Substitutions in a nanobody against a Phycisphaerales acyltransferase

The target is a phospholipid/glycerol acyltransferase domain-containing protein from Phycisphaerales.

Target sequence: MSEQAPRRRGPIYFVIRNLCWFFNKITTRAVFLHADRLPIDGAYLIVANHQSFLDPPLIGCNITQRDITYLARSSLFNNPIFGGVLKRINVIPIRDEAGDIQAIRDIIARLKNGEAVLMFPEGARSFDGQMVPFRNGASLIIRRAKCPVIPVAVEGAFDAMPRTGKWIKPRSRTMVMFGHPIPFADLKGQDMNAKLQHEIESMRLALRTELRRRTGGRFPPKGPGDQVFGSASDSSAGSASSSG

Starting nanobody, numbered sequentially along the chain: QVQLVESGGGLVQAGGSLRLSCAASGRISSNDDIGWFRQAQGKEREFVATIELRNGTTYYTNSVKGRFTISRDDATNTVYLQMNSLKPEDTAIYYCAAYRTSIFFGALDPDDDDYWGQGTQVTVSS

Backbone model:
Amino acid sequence: MSEQAPRRRGPIYFVIRNLCWFFNKITTRAVFLHADRLPIDGAYLIVANHQSFLDPPLIGCNITQRDITYLARSSLFNNPIFGGVLKRINVIPIRDEAGDIQAIRDIIARLKNGEAVLMFPEGARSFDGQMVPFRNGASLIIRRAKCPVIPVAVEGAFDAMPRTGKWIKPRSRTMVMFGHPIPFADLKGQDMNAKLQHEIESMRLALRTELRRRTGGRFPPKGPGDQVFGSASDSSAGSASSSG
Amino acid sequence: QVQLVESGGGLVQAGGSLRLSCAASGRISSNDDIGWFRQAQGKEREFVATIELRNGTTYYTNSVKGRFTISRDDATNTVYLQMNSLKPEDTAIYYCAAYRTSIFFGALDPDDDDYWGQGTQVTVSS
Repeated sequence: MSEQAPRRRGPIYFVIRNLCWFFNKITTRAVFLHADRLPIDGAYLIVANHQSFLDPPLIGCNITQRDITYLARSSLFNNPIFGGVLKRINVIPIRDEAGDIQAIRDIIARLKNGEAVLMFPEGARSFDGQMVPFRNGASLIIRRAKCPVIPVAVEGAFDAMPRTGKWIKPRSRTMVMFGHPIPFADLKGQDMNAKLQHEIESMRLALRTELRRRTGGRFPPKGPGDQVFGSASDSSAGSASSSG
Repeated sequence: QVQLVESGGGLVQAGGSLRLSCAASGRISSNDDIGWFRQAQGKEREFVATIELRNGTTYYTNSVKGRFTISRDDATNTVYLQMNSLKPEDTAIYYCAAYRTSIFFGALDPDDDDYWGQGTQVTVSS
């Protein structure tokens, strides 16, 4: 079992990360909370909700302790210059046509080699700002790699650049929160997806409230993203409170 | 290449029902999802419902839960949206969309990995 993890890939990784940081600060005035919680070394899985095409650079640009392994579709590597840049910033090609099976094997191998890997267990960018149930691939990876998990929440990114849009909306704001590492011992023997999704949803809603406080209620707009994942929308009997 | 053709739209009175169809042709894999979005006049396109082709799992926006049902027919490669108890606020152009899913979907994916149909108009009169 390898304990070795690379701390830095090289100057191109550093340059691109800083460019992403400035881009996020300029375009969405991104706020990053608690990135210092990420361990400097050792294998771990970074698990985030997925709202936008913006999410990987938003999450990664503020991780300064170590280089993070990212995944992208192999078609992005067809241009040898762009593909070469992607490899230097630690982006690993995955084959879309085989589904998640080969990617799961590749991730497990990377984790056993001591890497920190970012993944989005929802499986798609949010449709309306709400989270959807996590797919089972994340729990399989965690059980096989037996590594800690860092929950991460992203908010504002859906409203800034949703899946249906091509441009970052003006006057958008984004926030990212890194949670406390969850050791594998605390995940085994429980529904891993439910625990992880609960942690991330709690952080996401806290970020949504904080964004509104910082913008005087302007951003993000009211919408389905205000809803708690898995909550009942039934308001029958006139009583708003009930034991959960 | 994926082509999506919507049908079944029209004019209906409030409380009525419509069934939208989305016929998908071309290369559809079990890792794709097919869903419905709608766009009312002067508003942004919004999510309505989706179905995972892998396992048949469905997800709905809160405003349509209990009224709309998404389903599929594997034999004809067609996805349906049954819309019951229609309200005037459901008036919109309804678009079918196909999109690929992956738990590793994220970093630097292409901008346009969704496929959209041309849309079908649904009008609910009060």

All structures and binding changes described here were predicted by computation, and none was measured.

The first mutant carried Y59L in the binder's CDR2, and neither it nor the starting design was predicted to be the better binder. Tyrosine had hydrogen-bonded to target Q130 and rested against target V132. Leucine gave up the bond but kept V132 and reached target F127, so nonpolar contact may have covered the loss. The starting design remained the running best.

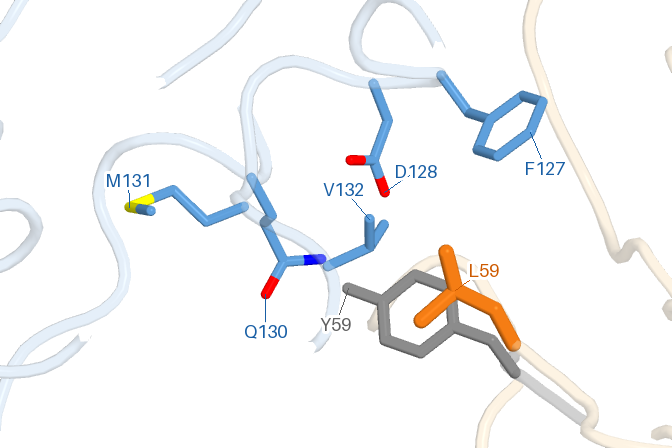
Y59L near target F127, Q130 and V132, with the old side chain gray, the new one orange and target residues blue. Throughout, dashed lines are the polar contacts of just the one model drawn; only those that persist from model to model count as bonds in the text.

Relative to the running best, T50Y in CDR2 made the predicted interaction weaker. Both side chains lay against target F127, but with tyrosine the binder shifted. Its D111 gained a salt bridge to target R125, while its I103 lost a backbone hydrogen bond to target F120. The ring was probably too bulky for the original fit, and T50 stayed.

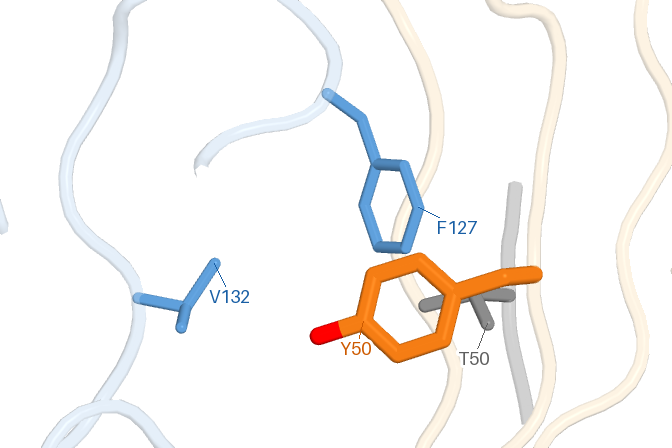
T50Y with target F127 and V132.

After R100K, S102P and G106P in CDR3, the binder was predicted to bind more loosely. Binder R100 had sat near the like-charged target R73, binder S102 had made a backbone hydrogen bond to target G123, and binder G106 had no consistent contact. The mutant could not be placed reliably, so its contacts are unknown. Proline lacks a backbone NH and restricts the chain, which may have disturbed the loop, but no single substitution could be blamed. All were dropped.

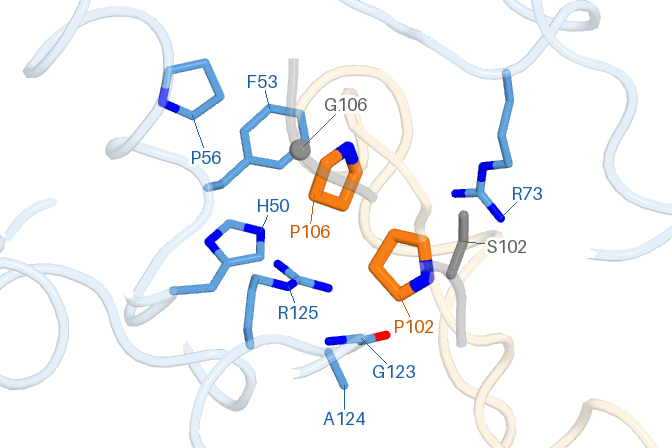
S102P and G106P laid onto the earlier pose, near target H50, F53, G123 and R125.

Y59D left the binder's predicted hold far looser than that of the running best. Where tyrosine had met target Q130 and V132, aspartate gave no trustworthy binding arrangement. Since leucine had been tolerated, losing the hydrogen bond was an unlikely explanation. More plausibly, a short charged side chain suited this partly nonpolar patch poorly, especially with target D128 nearby. Y59 was retained.

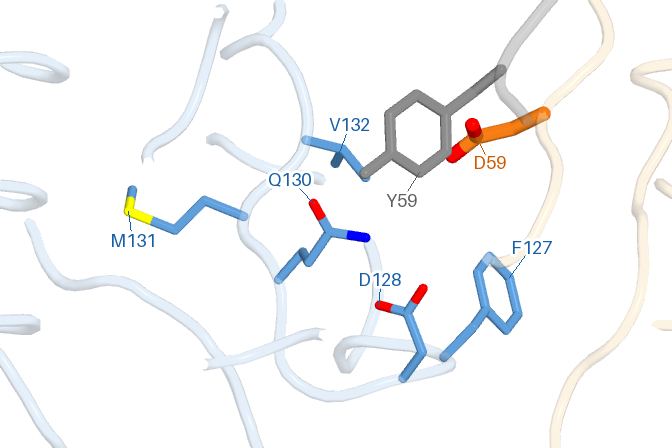
Y59D with target F127, D128, Q130 and V132.

D112E in CDR3 left the predicted interaction essentially alone. Neither acid touched the target consistently, so the longer side chain apparently had little to act on. Elsewhere, binder L108 came against target F53, but the substitution was not kept.

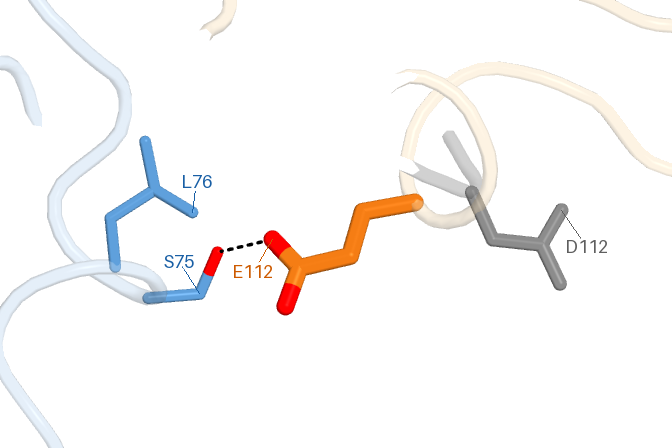
D112E near target S75 and L76, with the old binder laid onto the new pose.

With F104V, F105G and L108P in CDR3, predicted affinity increased. Binder F104 had contacted target L71, I94, A103 and I107, of which valine kept only L71. Position 105 only grazed the target before and after. Binder L108 had brushed target L76, whereas proline settled against target F53. Binder A107 also gained contact with target L76, and binder D109 lost its packing against target R73. Smaller side chains and altered backbone flexibility may have seated the loop better, although the credit could not be divided. This mutant became the running best.

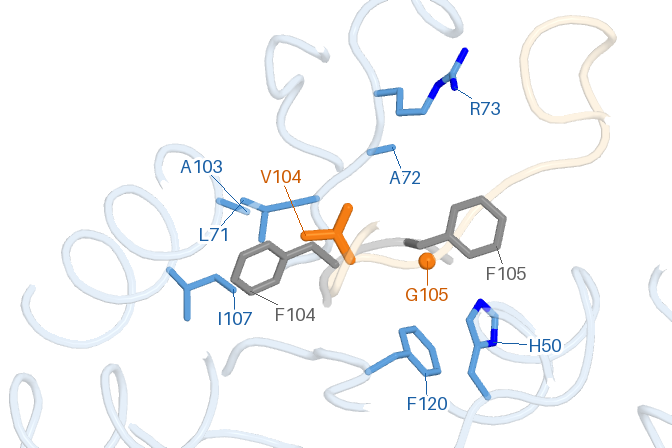
F104V and F105G among target H50, L71, R73, I107 and F120.

Between the running best and its R54K mutant in CDR2, the prediction favored neither. Arginine had pressed against target R135 despite their shared charge, and lysine made no lasting contact. Lost packing and relieved repulsion may have cancelled out. R54 stayed.

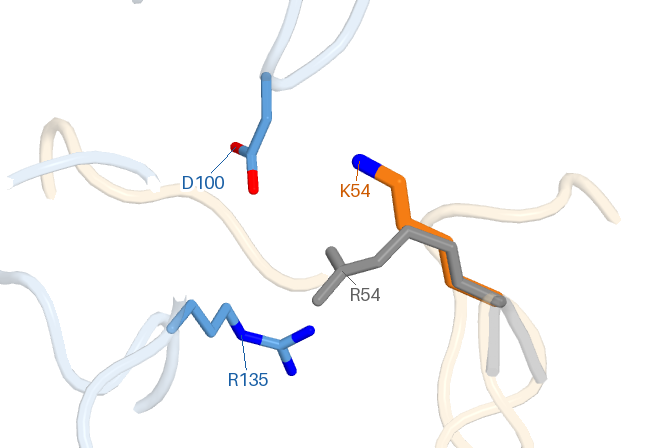
R54K with target D100 and R135.

Compared with the running best, I103G in CDR3 made the predicted interaction far weaker. Isoleucine had packed against target D100, A103 and M119, with backbone hydrogen bonds to target D100 and F120. Glycine kept only the bond to D100. The binder moved, and its V104, A107 and D114 lost their contacts with target L71, L76 and R125, respectively. New packing by binder D109 and P110 did not compensate. This suggested that the hydrophobic side chain anchored the loop, and I103 was retained.

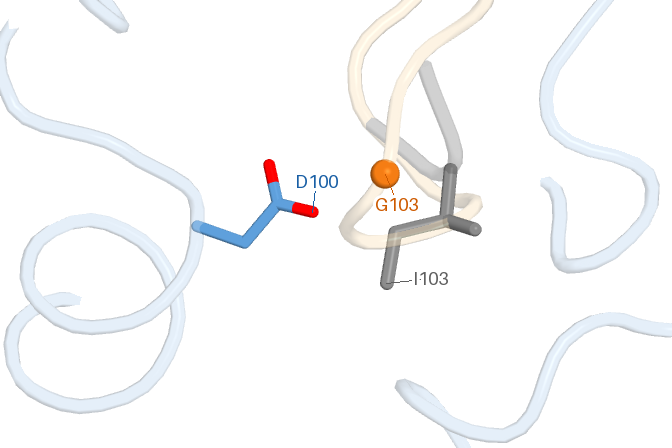
I103G beside target D100, with the old binder laid onto the new pose.

After D33Y in CDR1, the binder was expected to bind more tightly. Aspartate had formed a salt bridge with target R135, whereas tyrosine packed against target F127. Binder T101 also lost a hydrogen bond to target R135. Aromatic packing was apparently worth more than these polar contacts, perhaps because charged groups pay a price for shedding water. D33Y joined the running best.

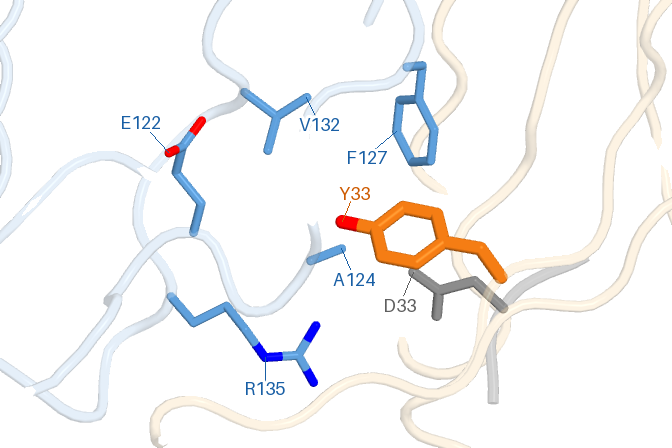
D33Y with target F127, V132 and R135.

T101M in CDR3 left the modelled hold about as it was. Threonine had touched target G123 and made a backbone hydrogen bond to target R73, while methionine lay against target D100 and R135. Binder R54 gained a salt bridge to target D100 and binder Y59 reached target F127, but binder D109 lost a hydrogen bond to target S75. The exchange seemed roughly even and was not carried forward.

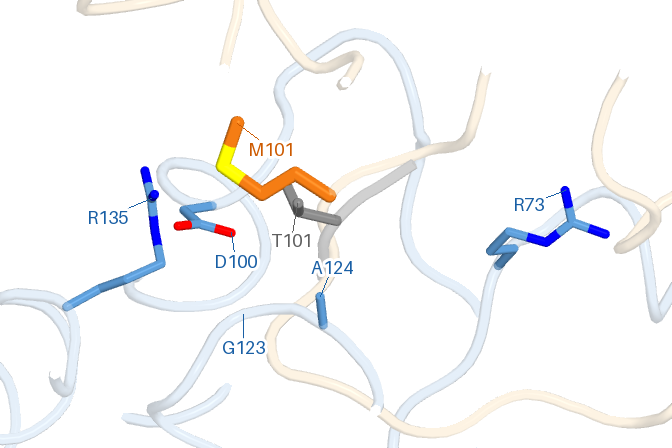
T101M among target R73, D100, G123 and R135.

Together, I103L, A107L and P108F in CDR3 weakened the predicted interaction. Leucine at 103 kept target D100 and I104 but lost target A103, M119 and the backbone bond to F120. Leucine at 107 exchanged target L76 for P56, Y70, L71 and V91, with a backbone bond to L71. Phenylalanine at 108 kept target F53 and added A72, L76 and L86. The binder shifted, and its R45 lost contact with target T164. The added bulk may have displaced the loop despite the extra packing, though no substitution was isolated. The running best stood.

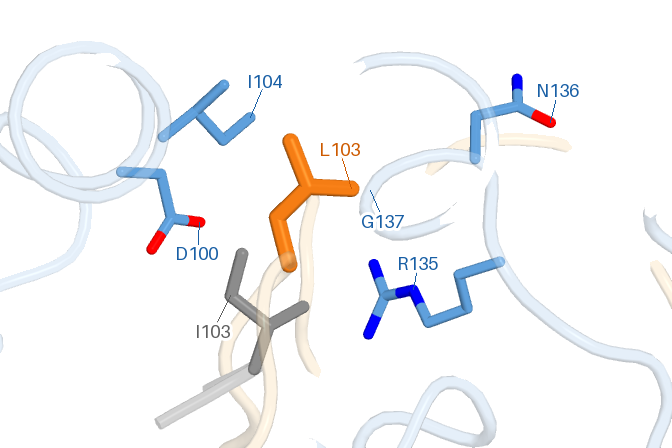
I103L near target D100, I104 and R135, with the old binder laid onto the new pose.

With T57Y in CDR2 and R100E and D112Y in CDR3, predicted affinity stayed about the same. Tyrosine at 57 reached target P133, where threonine had made no regular contact. Glutamate at 100 removed the like-charge pairing with target R73 but scarcely touched it. Binder D112, which by then formed a salt bridge with target R73, gave way to a tyrosine that only packed there. Gains and losses may have offset each other, and none of these substitutions was kept.

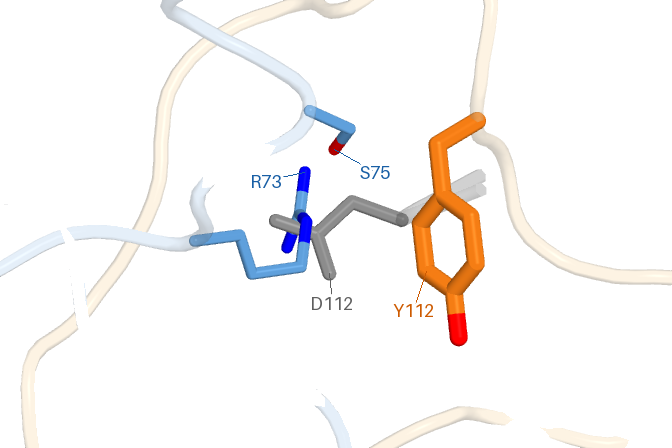
D112Y near target R73 and S75, with the old binder laid onto the new pose.

Of the running best and a mutant carrying N31Y in CDR1 with V104D and P108V in CDR3, the running best was by far the better predicted binder. Position 31 lost its hydrogen bond to target R135, and position 108 moved from target F53 to A72. Valine at 104 had packed against target L71 and I94, whereas aspartate sat near the like-charged target D100. The binder shifted, and its I103 lost target M119 and F120. Putting a charge at a hydrophobic position was a plausible cause, but it was not tested alone. The mutant was discarded.

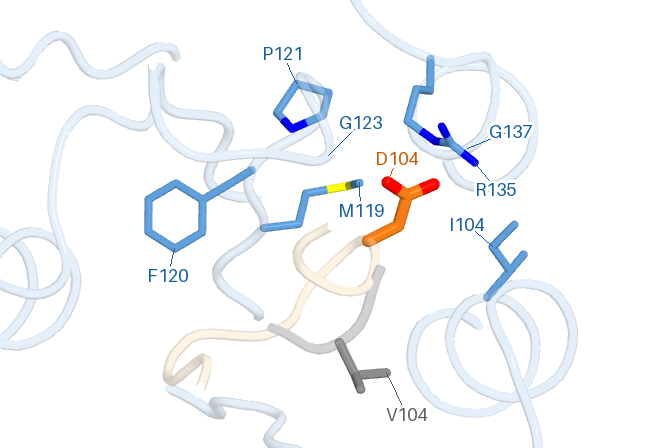
V104D near target I104, M119, F120 and R135, with the old binder laid onto the new pose.

Relative to the running best, Y99F in CDR3 made the predicted interaction stronger. Both rings packed against target F127 and R163, so the local contacts did not explain the gain. The binder repositioned, its T101 trading target G123 for A124 and a hydrogen bond to R135. Binder I103 gained target R135 and lost A103, and binder F37 lost target R163. Removing the hydroxyl may have allowed a better overall fit. Y99F was kept.

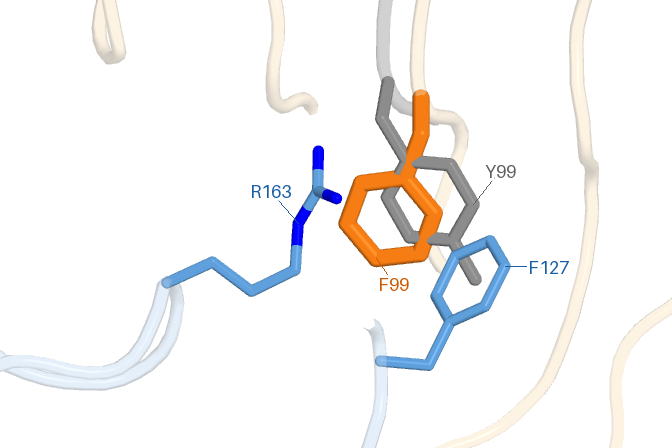
Y99F with target F127 and R163.

The best design overall combined D33Y, Y99F, F104V, F105G and L108P. It was predicted to bind far better than the start, with a confidently modelled interface.

Final sequence: QVQLVESGGGLVQAGGSLRLSCAASGRISSNDYIGWFRQAQGKEREFVATIELRNGTTYYTNSVKGRFTISRDDATNTVYLQMNSLKPEDTAIYYCAAFRTSIVGGAPDPDDDDYWGQGTQVTVSS

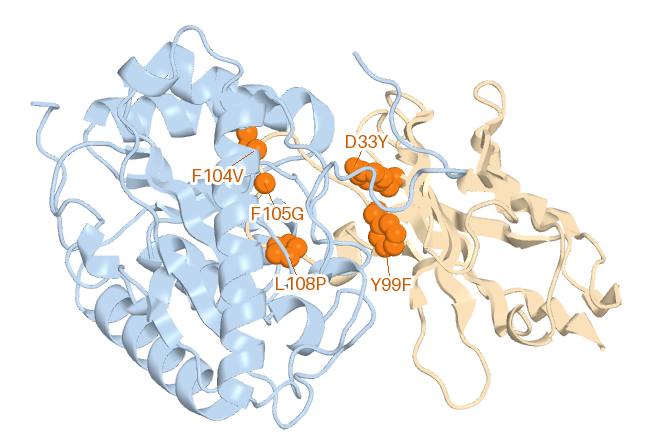
The final complex, with the target pale blue, the binder pale orange and side chains that differ from the start as orange spheres.

The predictions favored aromatic packing around target F127, supplied by binder F47, Y33 and F99, with the small T50 alongside. Binder position 59 accepted tyrosine or leucine. In CDR3, they favored hydrophobic I103 and V104, which finished against target I104, with V104 also meeting target I94, I107 and M119. The compact stretch from binder G105 to P108 made backbone hydrogen bonds to target F120, H50, L71 and R73 and set its proline against target F53. Binder E44, E52, D113 and D114 paired with target K169, R135, R73 and R125/R163, respectively, although these salt bridges were not tested individually.

The predictions disfavored glycine at binder position 103, aspartate at 59 and tyrosine at 50. With less certainty, because the substitutions came in groups, they also argued against a charge at 104, prolines at 102 and 106, and extra bulk at 107 and 108.